# Reshaping a minibinder for ADP-ribose pyrophosphatase

The surface this minibinder covers on an Actinomycetes ADP-ribose pyrophosphatase consists of strands bordered by loops. The strands offer nonpolar side chains and glycine backbone, with charged residues nearby.

Target sequence: MAACERENSPPVVPCVGAIVHDDARRLLVIRRGQEPSRGLWSVPGGRVEPGETAAQAVEREVLEETGLRVRAGRVVGRVRIDAGAVVYDVADLACELLDPDPVPRAGDDATEAVFADAATLAALACTPRLVETLGGWGVLPD

Starting binder, 65 residues: MSPETREYIRTLARRQGFEDPDEYLLYIAIFLDVRGLGDFPPEVRENYPEYYRAFEEARARLAAQ

The two are predicted to dock like this:
């Protein structure tokens, strides 16, 4: 009997991402400095920590990564990343800016944070499928 | 890398909408980094060493640009 089945399903890592639009309907994006990303852009986010809700996690991540305070709203969509040995389940939540005249400031984990309009987002080196995914959810910036 | 692991990676790639297994591995590496999702749990390196090595080779190719 050489067949070996996994005794358990692969672990699932719950994650969040933030969909934050400003008053001009520009989209908040960040550029991380870590290799091997080569300075690619995406939305703020991270793993849900033990004891957090998805809402708490996304609010924390936006604050840590951009200095902006937000209130999490509805789930806009989900991305599941099947890495075989592990599955990442990413809930992307709409977020409302709480402060007037928001100015993002890159945190320790990011090199840049900006609100991107449609032309800017199209010119940025984004992660694969980001624009396609956001477009499918109807949340691209203007 | 064994033919079995190679076919497994190819299968995962197709399920994620990639024809090219190398594009799939690079996508994972990029996605985890830029979405701030961290590294694989330690058990992945321990229990799936061939897969982990293929992933790390893809990361190395990305970093060498």
């Amino acid at each position: 009997m050489a067949a070996c089945e996994r005794e358990n399903s692969p672990p699932v890592v719950p994650c969040v991402g933030a969909i934050v639009h400003d008053d001009a309907r520009r989209l908040l994006v960040i550029r991380r400095g870590q290799e091997p990303s080569r300075g690619l852009w995406s939305v703020p986010g991270g793993r849900v920590e033990p004891g957090e809700t998805a809402a708490q996690a996304v609010e924390r991540e936006v604050l840590e990564e951009t200095g902006l305070r937000v209130r999490a709203g509805r789930v806009v969509g989900r991305v599941r990343i099947d890495a075989g040995a592990v599955v990442y389940d990413v809930a992307d939540l709409a977020c409302e800016l709480l402060d007037p005249d928001p100015v993002p400031r890159a945190g320790d984990d990011a090199t840049e944070a900006v609100f991107a309009d449609a032309a800017t987002l199209a010119a940025l080196a984004c992660t694969p499928r980001l624009v396609e995914t956001l477009g499918g959810w109807g949340v691209l910036p203007d | 890398m064994s033919p079995e692991t190679r076919e497994y990676i190819r299968t995962l790639a197709r399920r994620q909408g990639f024809e090219d297994p190398d594009e799939y591995l690079l996508y994972i590496a990029i996605f985890l980094d830029v979405r701030g999702l961290g590294d694989f749990p330690p058990e992945v390196r321990e229990n799936y060493p061939e897969y982990y090595r293929a992933f790390e080779e893809a990361r190395a190719r990305l970093a060498a640009q």

The binder's second helix and the following loop lie across the strands, meeting target Ile81, Tyr88 and Val90. Its first helix reaches target Asp82, and its fourth reaches target Pro36.

All structures and binding effects here are computed, not measured. Each variant is built on the best design so far and compared with it. Swaps always refer to binder residues.

## Gly17Tyr + Tyr27Leu + Pro41Met

Loop residue Gly17 hydrogen-bonds through its backbone to target Arg129, second-helix Tyr27 lies against target Ile81, Pro128 and Arg129, and loop residue Pro41 meets target Val86. Should the binder carry these swaps, its predicted affinity will fall sharply. No reliable bound arrangement emerges. Replacing glycine and proline may disturb the loops, but no single swap can be blamed.

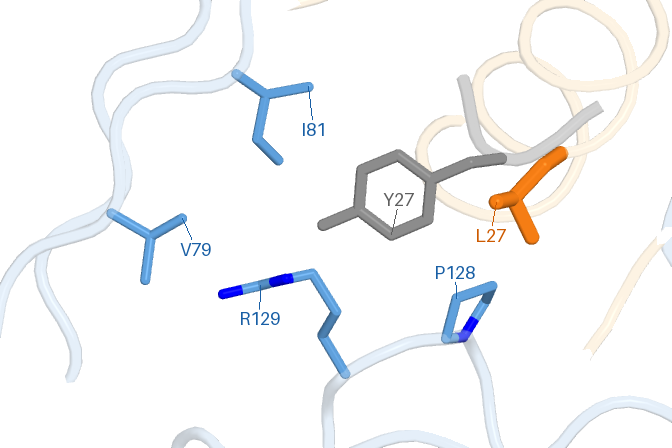
Tyr27Leu (old side chain gray, new orange) beside target Val79, Ile81, Pro128 and Arg129 (blue). Only one of the repeated predictions is pictured each time, with dashes for its possible hydrogen bonds; some don't hold up in repeat predictions, and the text doesn't count them.

## Phe18Leu

Phe18, in the loop after the first helix, rests against target Arg129. In silico, leucine should leave affinity about the same. It finds no lasting partner, suggesting that the ring's contact matters little. Phe18 stays.

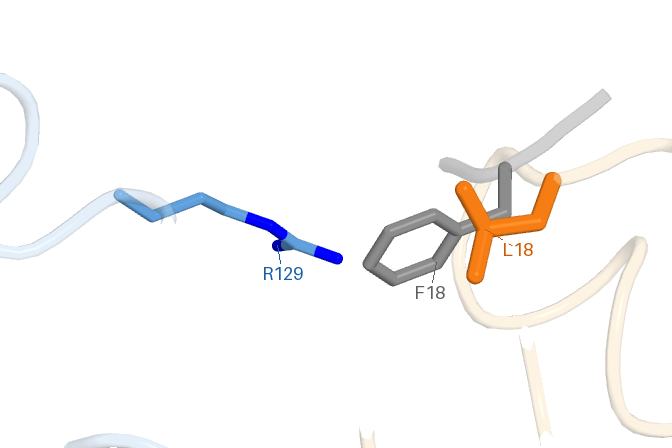
Phe18Leu beside target Arg129.

## Ile30Thr

The binder's Ile30, in the second helix, touches target Thr127 and Pro128. Predicted binding under this swap is improved, and it is carried forward. Threonine only grazes target Leu40 and Thr127, while binder Val34 gains a backbone hydrogen bond to target Ser42. A smaller, more polar residue may let the helix settle better.

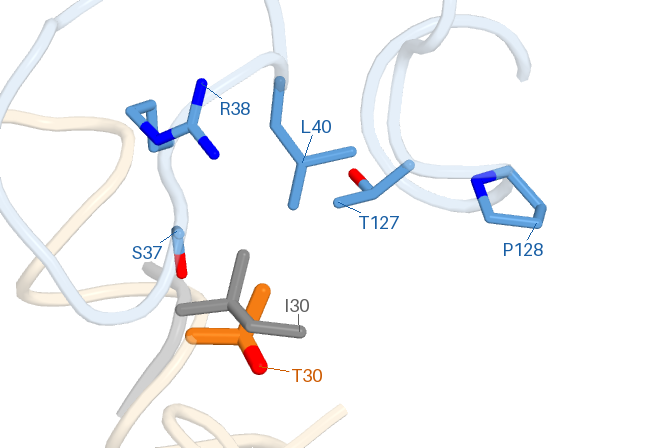
Ile30Thr with target Leu40, Thr127 and Pro128.

## Leu12Met + Leu37Gln + Ala63Phe

First-helix Leu12 touches target Gly84, and fourth-helix Ala63 touches target Pro36. Loop residue Leu37 nestles among target Cys15, Gly46 and Tyr88, its backbone hydrogen-bonded to target Arg47. The computed effect on binding is a large reduction. Met12 and Phe63 keep their partners, but Gln37 rests only on target Arg47. Lost nonpolar packing is a plausible cause, though not isolated here.

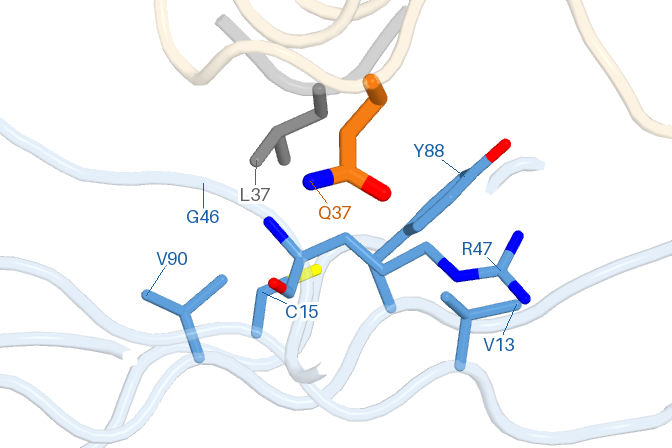
Leu37Gln with target Cys15, Gly46, Arg47 and Tyr88.

## Leu12Pro + Asp39Glu + Leu62Asp

Leu12 meets target Gly84, the loop backbone at Asp39 hydrogen-bonds to target Arg47, and fourth-helix Leu62 covers target Pro36. Modelled binding after these swaps is much weaker. Pro12 shifts to target Asp82, Glu39 keeps the backbone bond, and Asp62 forms a salt bridge with target Arg38. Proline may strain the first helix, outweighing the new charge pair.

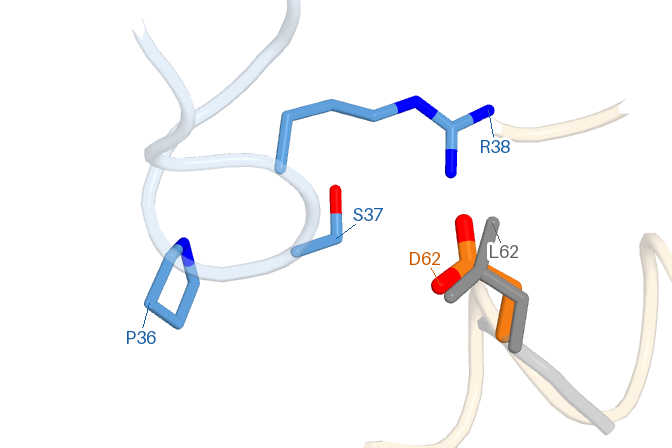
Leu62Asp beside target Pro36, Ser37 and Arg38.

## Tyr24Phe + Leu37Asp + Leu62Met

Second-helix Tyr24 hydrogen-bonds to the backbone of target Asp82, Leu37 occupies the patch around target Cys15, and Leu62 meets target Pro36. This variant's predicted affinity drops steeply. Phe24 loses the hydrogen bond, Asp37 trades packing for a salt bridge with target Arg47, and Met62 just brushes target Ser37. The charge pair apparently cannot repay these losses.

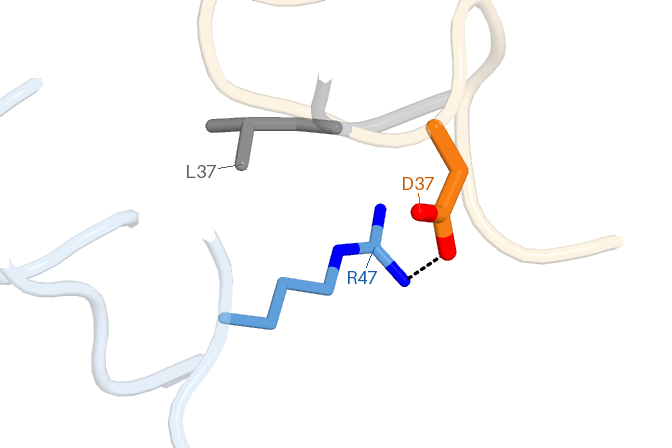
Leu37Asp near target Arg47, with the old binder laid onto the new pose.

## Gln16His + Tyr27Met + Tyr51Phe

First-helix Gln16 now grazes target Asp82, Tyr27 touches target Ile81 and Arg129, and fourth-helix Tyr51 hydrogen-bonds to the backbone of target Ala83. Should the binder carry this trio, its affinity is expected to fall. His16 leans on target Asp82, while Met27 and Phe51 retain only faint contact. Losing the Tyr51 hydroxyl may contribute.

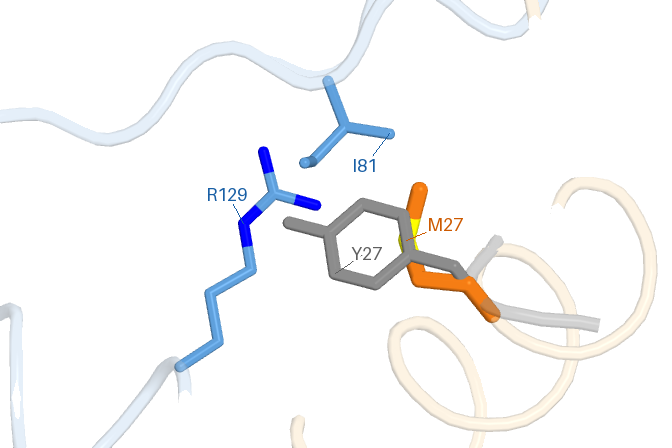
Tyr27Met with target Ile81 and Arg129.

## Tyr48Ile

Tyr48, in the loop before the fourth helix, lies against target Ala85. In silico, isoleucine should lower affinity greatly. It makes no consistent contact, and binder Pro41 and Val44 both lose target Val86. The tyrosine probably helps seat this region against the target loop.

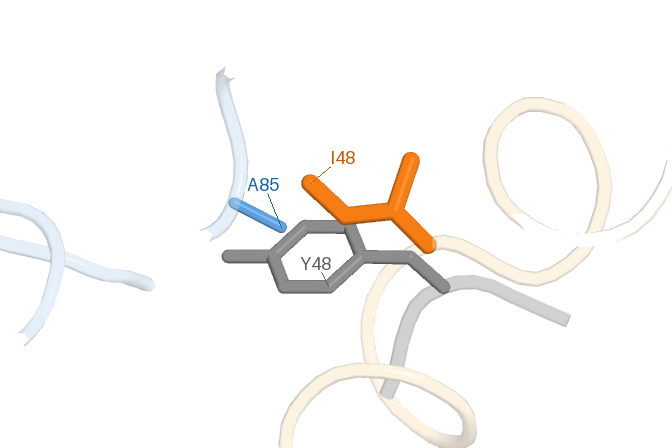
Tyr48Ile beside target Ala85.

## Asp39Leu + Phe40Tyr + Tyr48Phe

Asp39 bonds through its backbone to target Arg47, its loop neighbor Phe40 contacts target Ala83, Val86 and Tyr88, and Tyr48 meets target Ala85. Predicted binding under these swaps is badly impaired. The binder shifts: Leu39 reaches target Pro36, Tyr40 has no stable partner, and Phe48 only skims the target. A hydroxyl may fit poorly in the nonpolar site Phe40 occupied, though any of the swaps could drive the move.

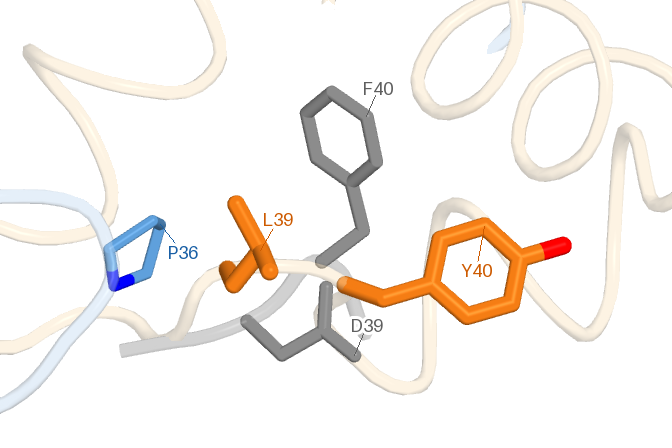
Phe40Tyr and Asp39Leu with target Pro36, the old binder laid onto the new pose.

## Leu12Gln + Leu37Tyr + Phe40Ile

Leu12 touches target Gly84, while Leu37 and Phe40 both press against target Tyr88 and its surroundings. The modelled effect on binding is a large reduction. Tyr37 spreads over target Cys15, Val16, Gly45, Gly46 and Val90, hydrogen-bonding to that Val16's backbone, but Gln12 and Ile40 hardly reach the target. Binder Val34 loses its backbone bonds to target Arg32 and Ser42, so the bulky tyrosine may displace its neighbors.

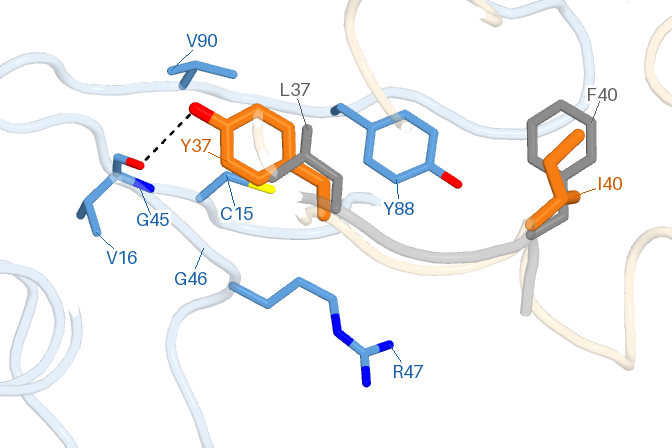
Leu37Tyr and Phe40Ile with target Cys15, Val16, Gly46 and Tyr88.

## Leu37Ala

Leu37's side chain contacts target Cys15, Gly46 and Tyr88. Binding after this lone swap is predicted to be weaker. Alanine keeps target Tyr88 and the backbone bond to target Arg47 but loses the rest, suggesting that leucine's nonpolar reach matters.

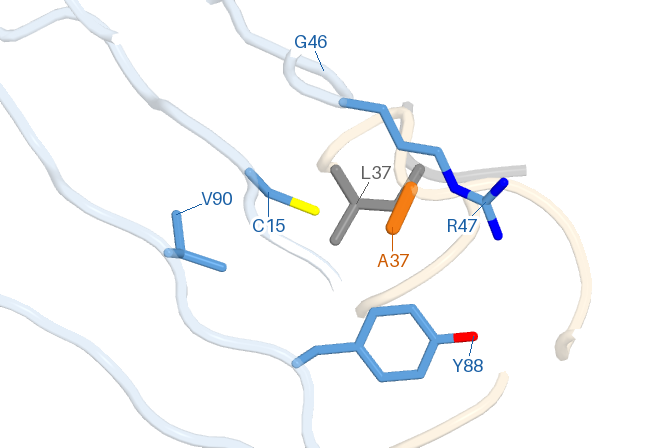
Leu37Ala with target Cys15, Gly46, Arg47 and Tyr88.

## Asp39Tyr

Asp39 holds target Arg47 through a backbone hydrogen bond. The variant's computed affinity decreases sharply. Tyrosine keeps that bond, lies along the arginine and adds a backbone bond to target Tyr88, although binder Val34 loses its bond to target Ser42. These contacts do not readily explain the drop. Aspartate may support the loop's shape or complement the arginine's charge.

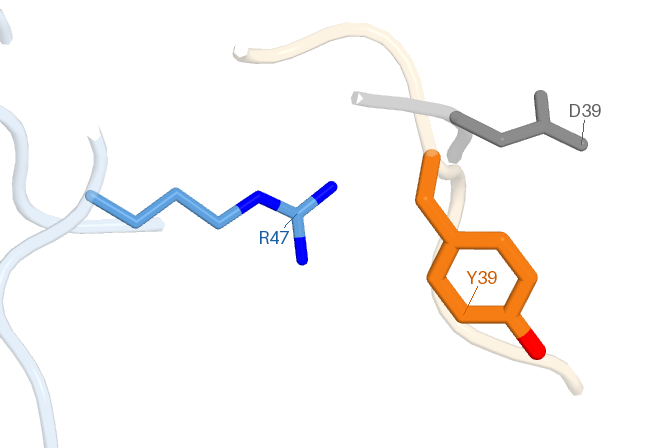
Asp39Tyr beside target Arg47.

## Tyr27Ala

Tyr27 rests on target Ile81 and Arg129. Should the binder carry alanine here, its predicted affinity will rise, and the swap is kept. Ala27 only grazes target Ile81, but binder Ile28 now reaches that residue. Removing bulk may let the helix sit closer. The earlier leucine and methionine are larger and came with other swaps, so they do not contradict this.

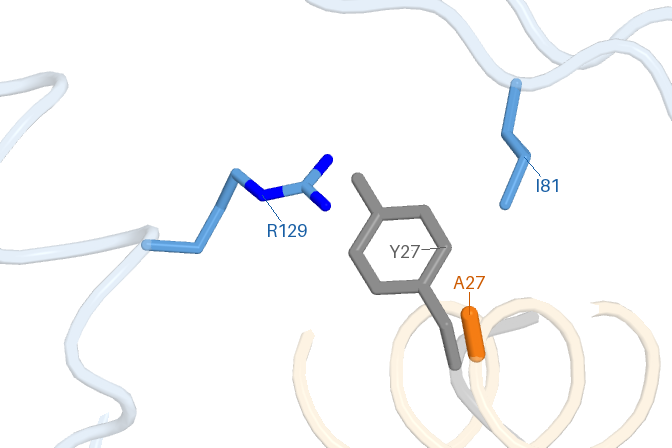
Tyr27Ala with target Ile81 and Arg129.

## Arg35His + Phe40Trp + Leu62Asp

Second-helix Arg35 forms a salt bridge with target Asp92, Phe40 contacts target Ala83, Val86 and Tyr88, and Leu62 now brushes target Arg38. In silico, this combination should lower affinity severely. The binder cannot be placed reliably, leaving no contacts to explain why. Tryptophan may simply be too large for its site.

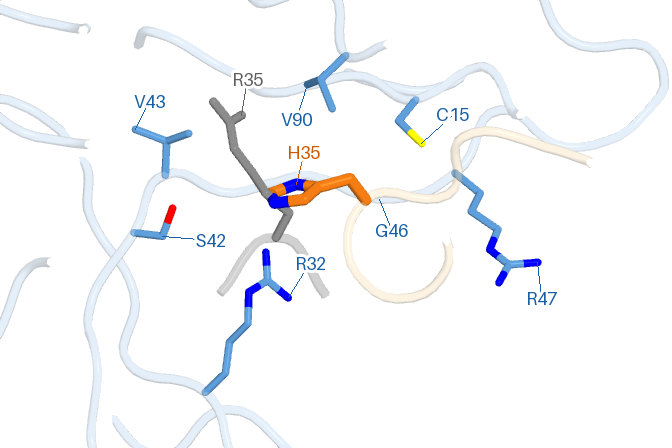
Arg35His with target Arg32, Val43 and Val90, the variant laid onto the earlier design's pose.

## Gln16Asn + Phe40Leu + Leu62Tyr

Gln16 and Leu62 lightly touch target Asp82 and Arg38 respectively, and Phe40 sits among target Ala83, Val86 and Tyr88. Modelled binding under these swaps is improved, and all are carried forward. Asn16 still grazes target Asp82, binder Leu40 keeps target Tyr88, and Tyr62 lies against target Arg38. Binder Asp33 gains hydrogen bonds to target Ser37 and the backbone of target Arg38. A firmer hold on that loop may explain the shared gain.

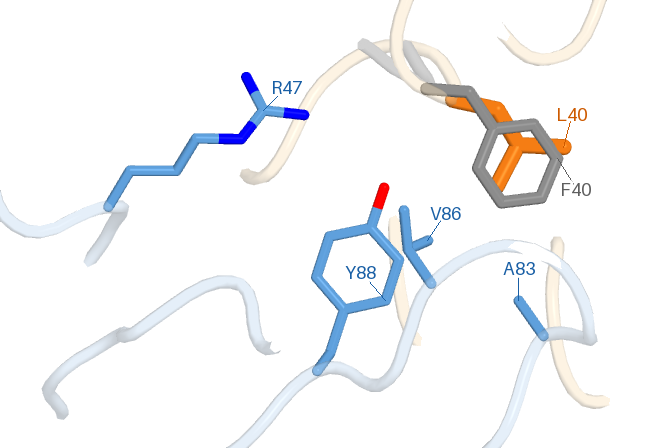
Phe40Leu with target Arg47, Ala83, Val86 and Tyr88.

## Gly36Tyr

Gly36, just past the second helix, skims target Arg32 and Gly46. The predicted effect on binding is a large reduction. Tyrosine contacts target Ile30 and Arg32 and hydrogen-bonds to the former's backbone, but binder Asp33, Arg59 and Gln65 lose contacts with the target loop carrying Pro36 and Arg38. The turn may need glycine's small size or flexibility.

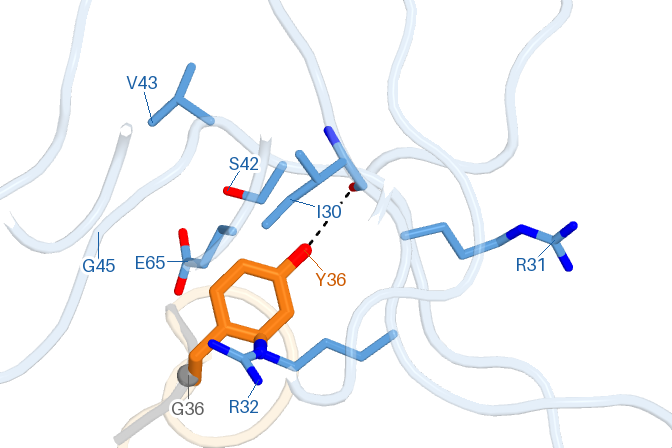
Gly36Tyr with target Ile30, Arg32 and Gly45.

## Ile28Leu + Arg35Met + Tyr62Leu

Second-helix Ile28 touches target Ile81 and Ala83, Arg35 meets target Val90 and pairs with target Asp92, and Tyr62 rests on target Arg38. Binding after these swaps is expected to be stronger, and they are kept. Leu28 retains target Ala83, Met35 lies across target Gly45, Gly46 and Val90, and the restored Leu62 covers target Pro36 and Ser37. Binder Asn16 gains a hydrogen bond to the backbone of target Asp82. Flexible, nonpolar methionine may suit the strands better than arginine, though its contribution is not isolated.

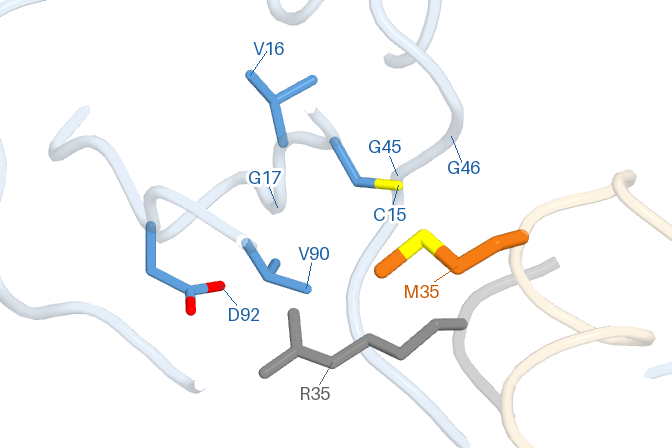
Arg35Met with target Gly45, Gly46, Val90 and Asp92.

## Asp33Tyr + Met35Ser + Ala63Glu

Second-helix Asp33 makes a salt bridge with target Arg32 and hydrogen-bonds to target Ser37. Met35 covers target Gly45, Gly46 and Val90, and Ala63 touches target Pro36. This variant's modelled affinity decreases. Tyr33 bonds instead to the backbone of target Arg32 and Gly33, Ser35 makes only glancing contact, and Glu63 has no steady partner. Binder Arg59 and Leu62 also release target Pro36. Lost charge pairing and lost packing probably both contribute.

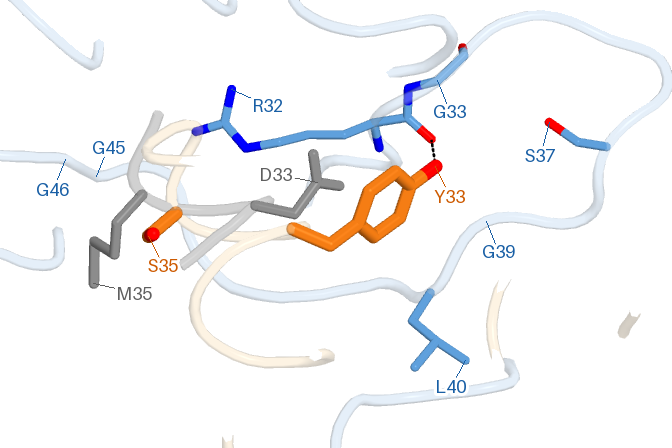
Asp33Tyr and Met35Ser with target Arg32, Gly33, Ser37, Gly45 and Gly46.

## Phe18His

Phe18 still lies against target Arg129. Should the binder carry histidine, its predicted affinity will hold roughly steady. The new ring keeps the contact, and, as with leucine, the position appears tolerant. The swap is not adopted.

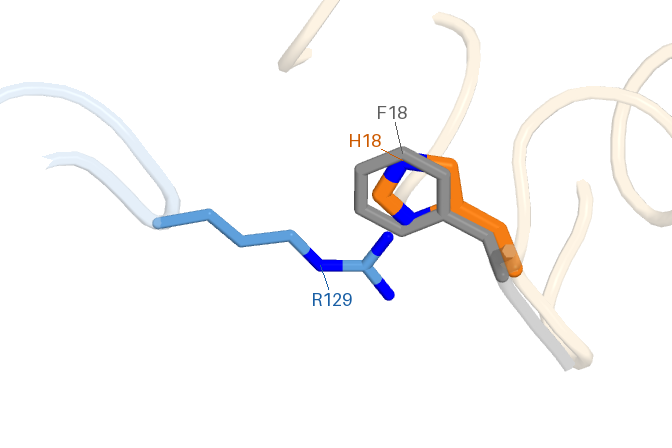
Phe18His beside target Arg129.

## The resulting design

The best design overall carries Gln16Asn + Tyr27Ala + Ile28Leu + Ile30Thr + Arg35Met + Phe40Leu. It is predicted to bind far better than the start, with a confidently modelled interface.

Final sequence: MSPETREYIRTLARRNGFEDPDEYLLALATFLDVMGLGDLPPEVRENYPEYYRAFEEARARLAAQ

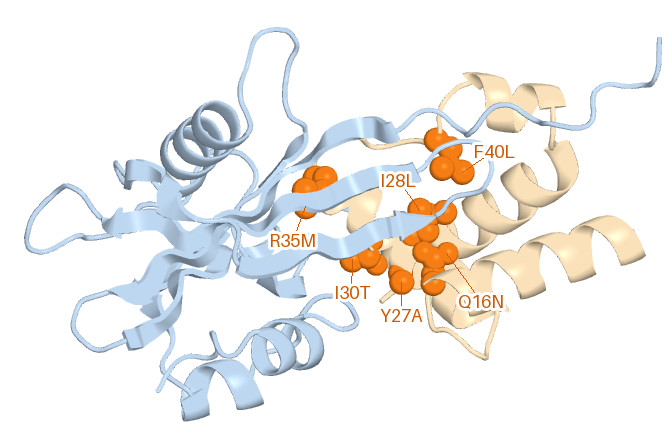
The final complex, with the target pale blue, the binder pale orange and side chains changed from the start as orange spheres.

## What this target wants from a binder

The predictions favor a nonpolar center of moderate bulk. Binder Phe31, Leu32, Met35 and Leu37 cover the target strands around Gly46, Ile81, Tyr88 and Val90. Along the same helix, smaller residues help: alanine at binder position 27 and threonine at 30 each improve predicted binding as single swaps. At binder position 40, leucine is accepted, while tyrosine, isoleucine and tryptophan appear only in unfavorable combinations.

Around that center, the favored design keeps polar anchors. Binder Arg15, Asn16 and Tyr24 engage target Asp82, binder Tyr51 bonds to the backbone of target Ala83, and binder Asp33 holds target Arg32 and Ser37. Binder Leu12 and Leu62 add nonpolar cover over the target loops, while position 18 tolerates leucine or histidine.

The predictions argue against shortening binder Leu37 to alanine, putting tyrosine in place of Gly36 or Asp39, or trading Tyr48 for isoleucine. They also caution against judging a swap by its new contacts alone, since added salt bridges and aromatic packing often come with losses elsewhere on the interface.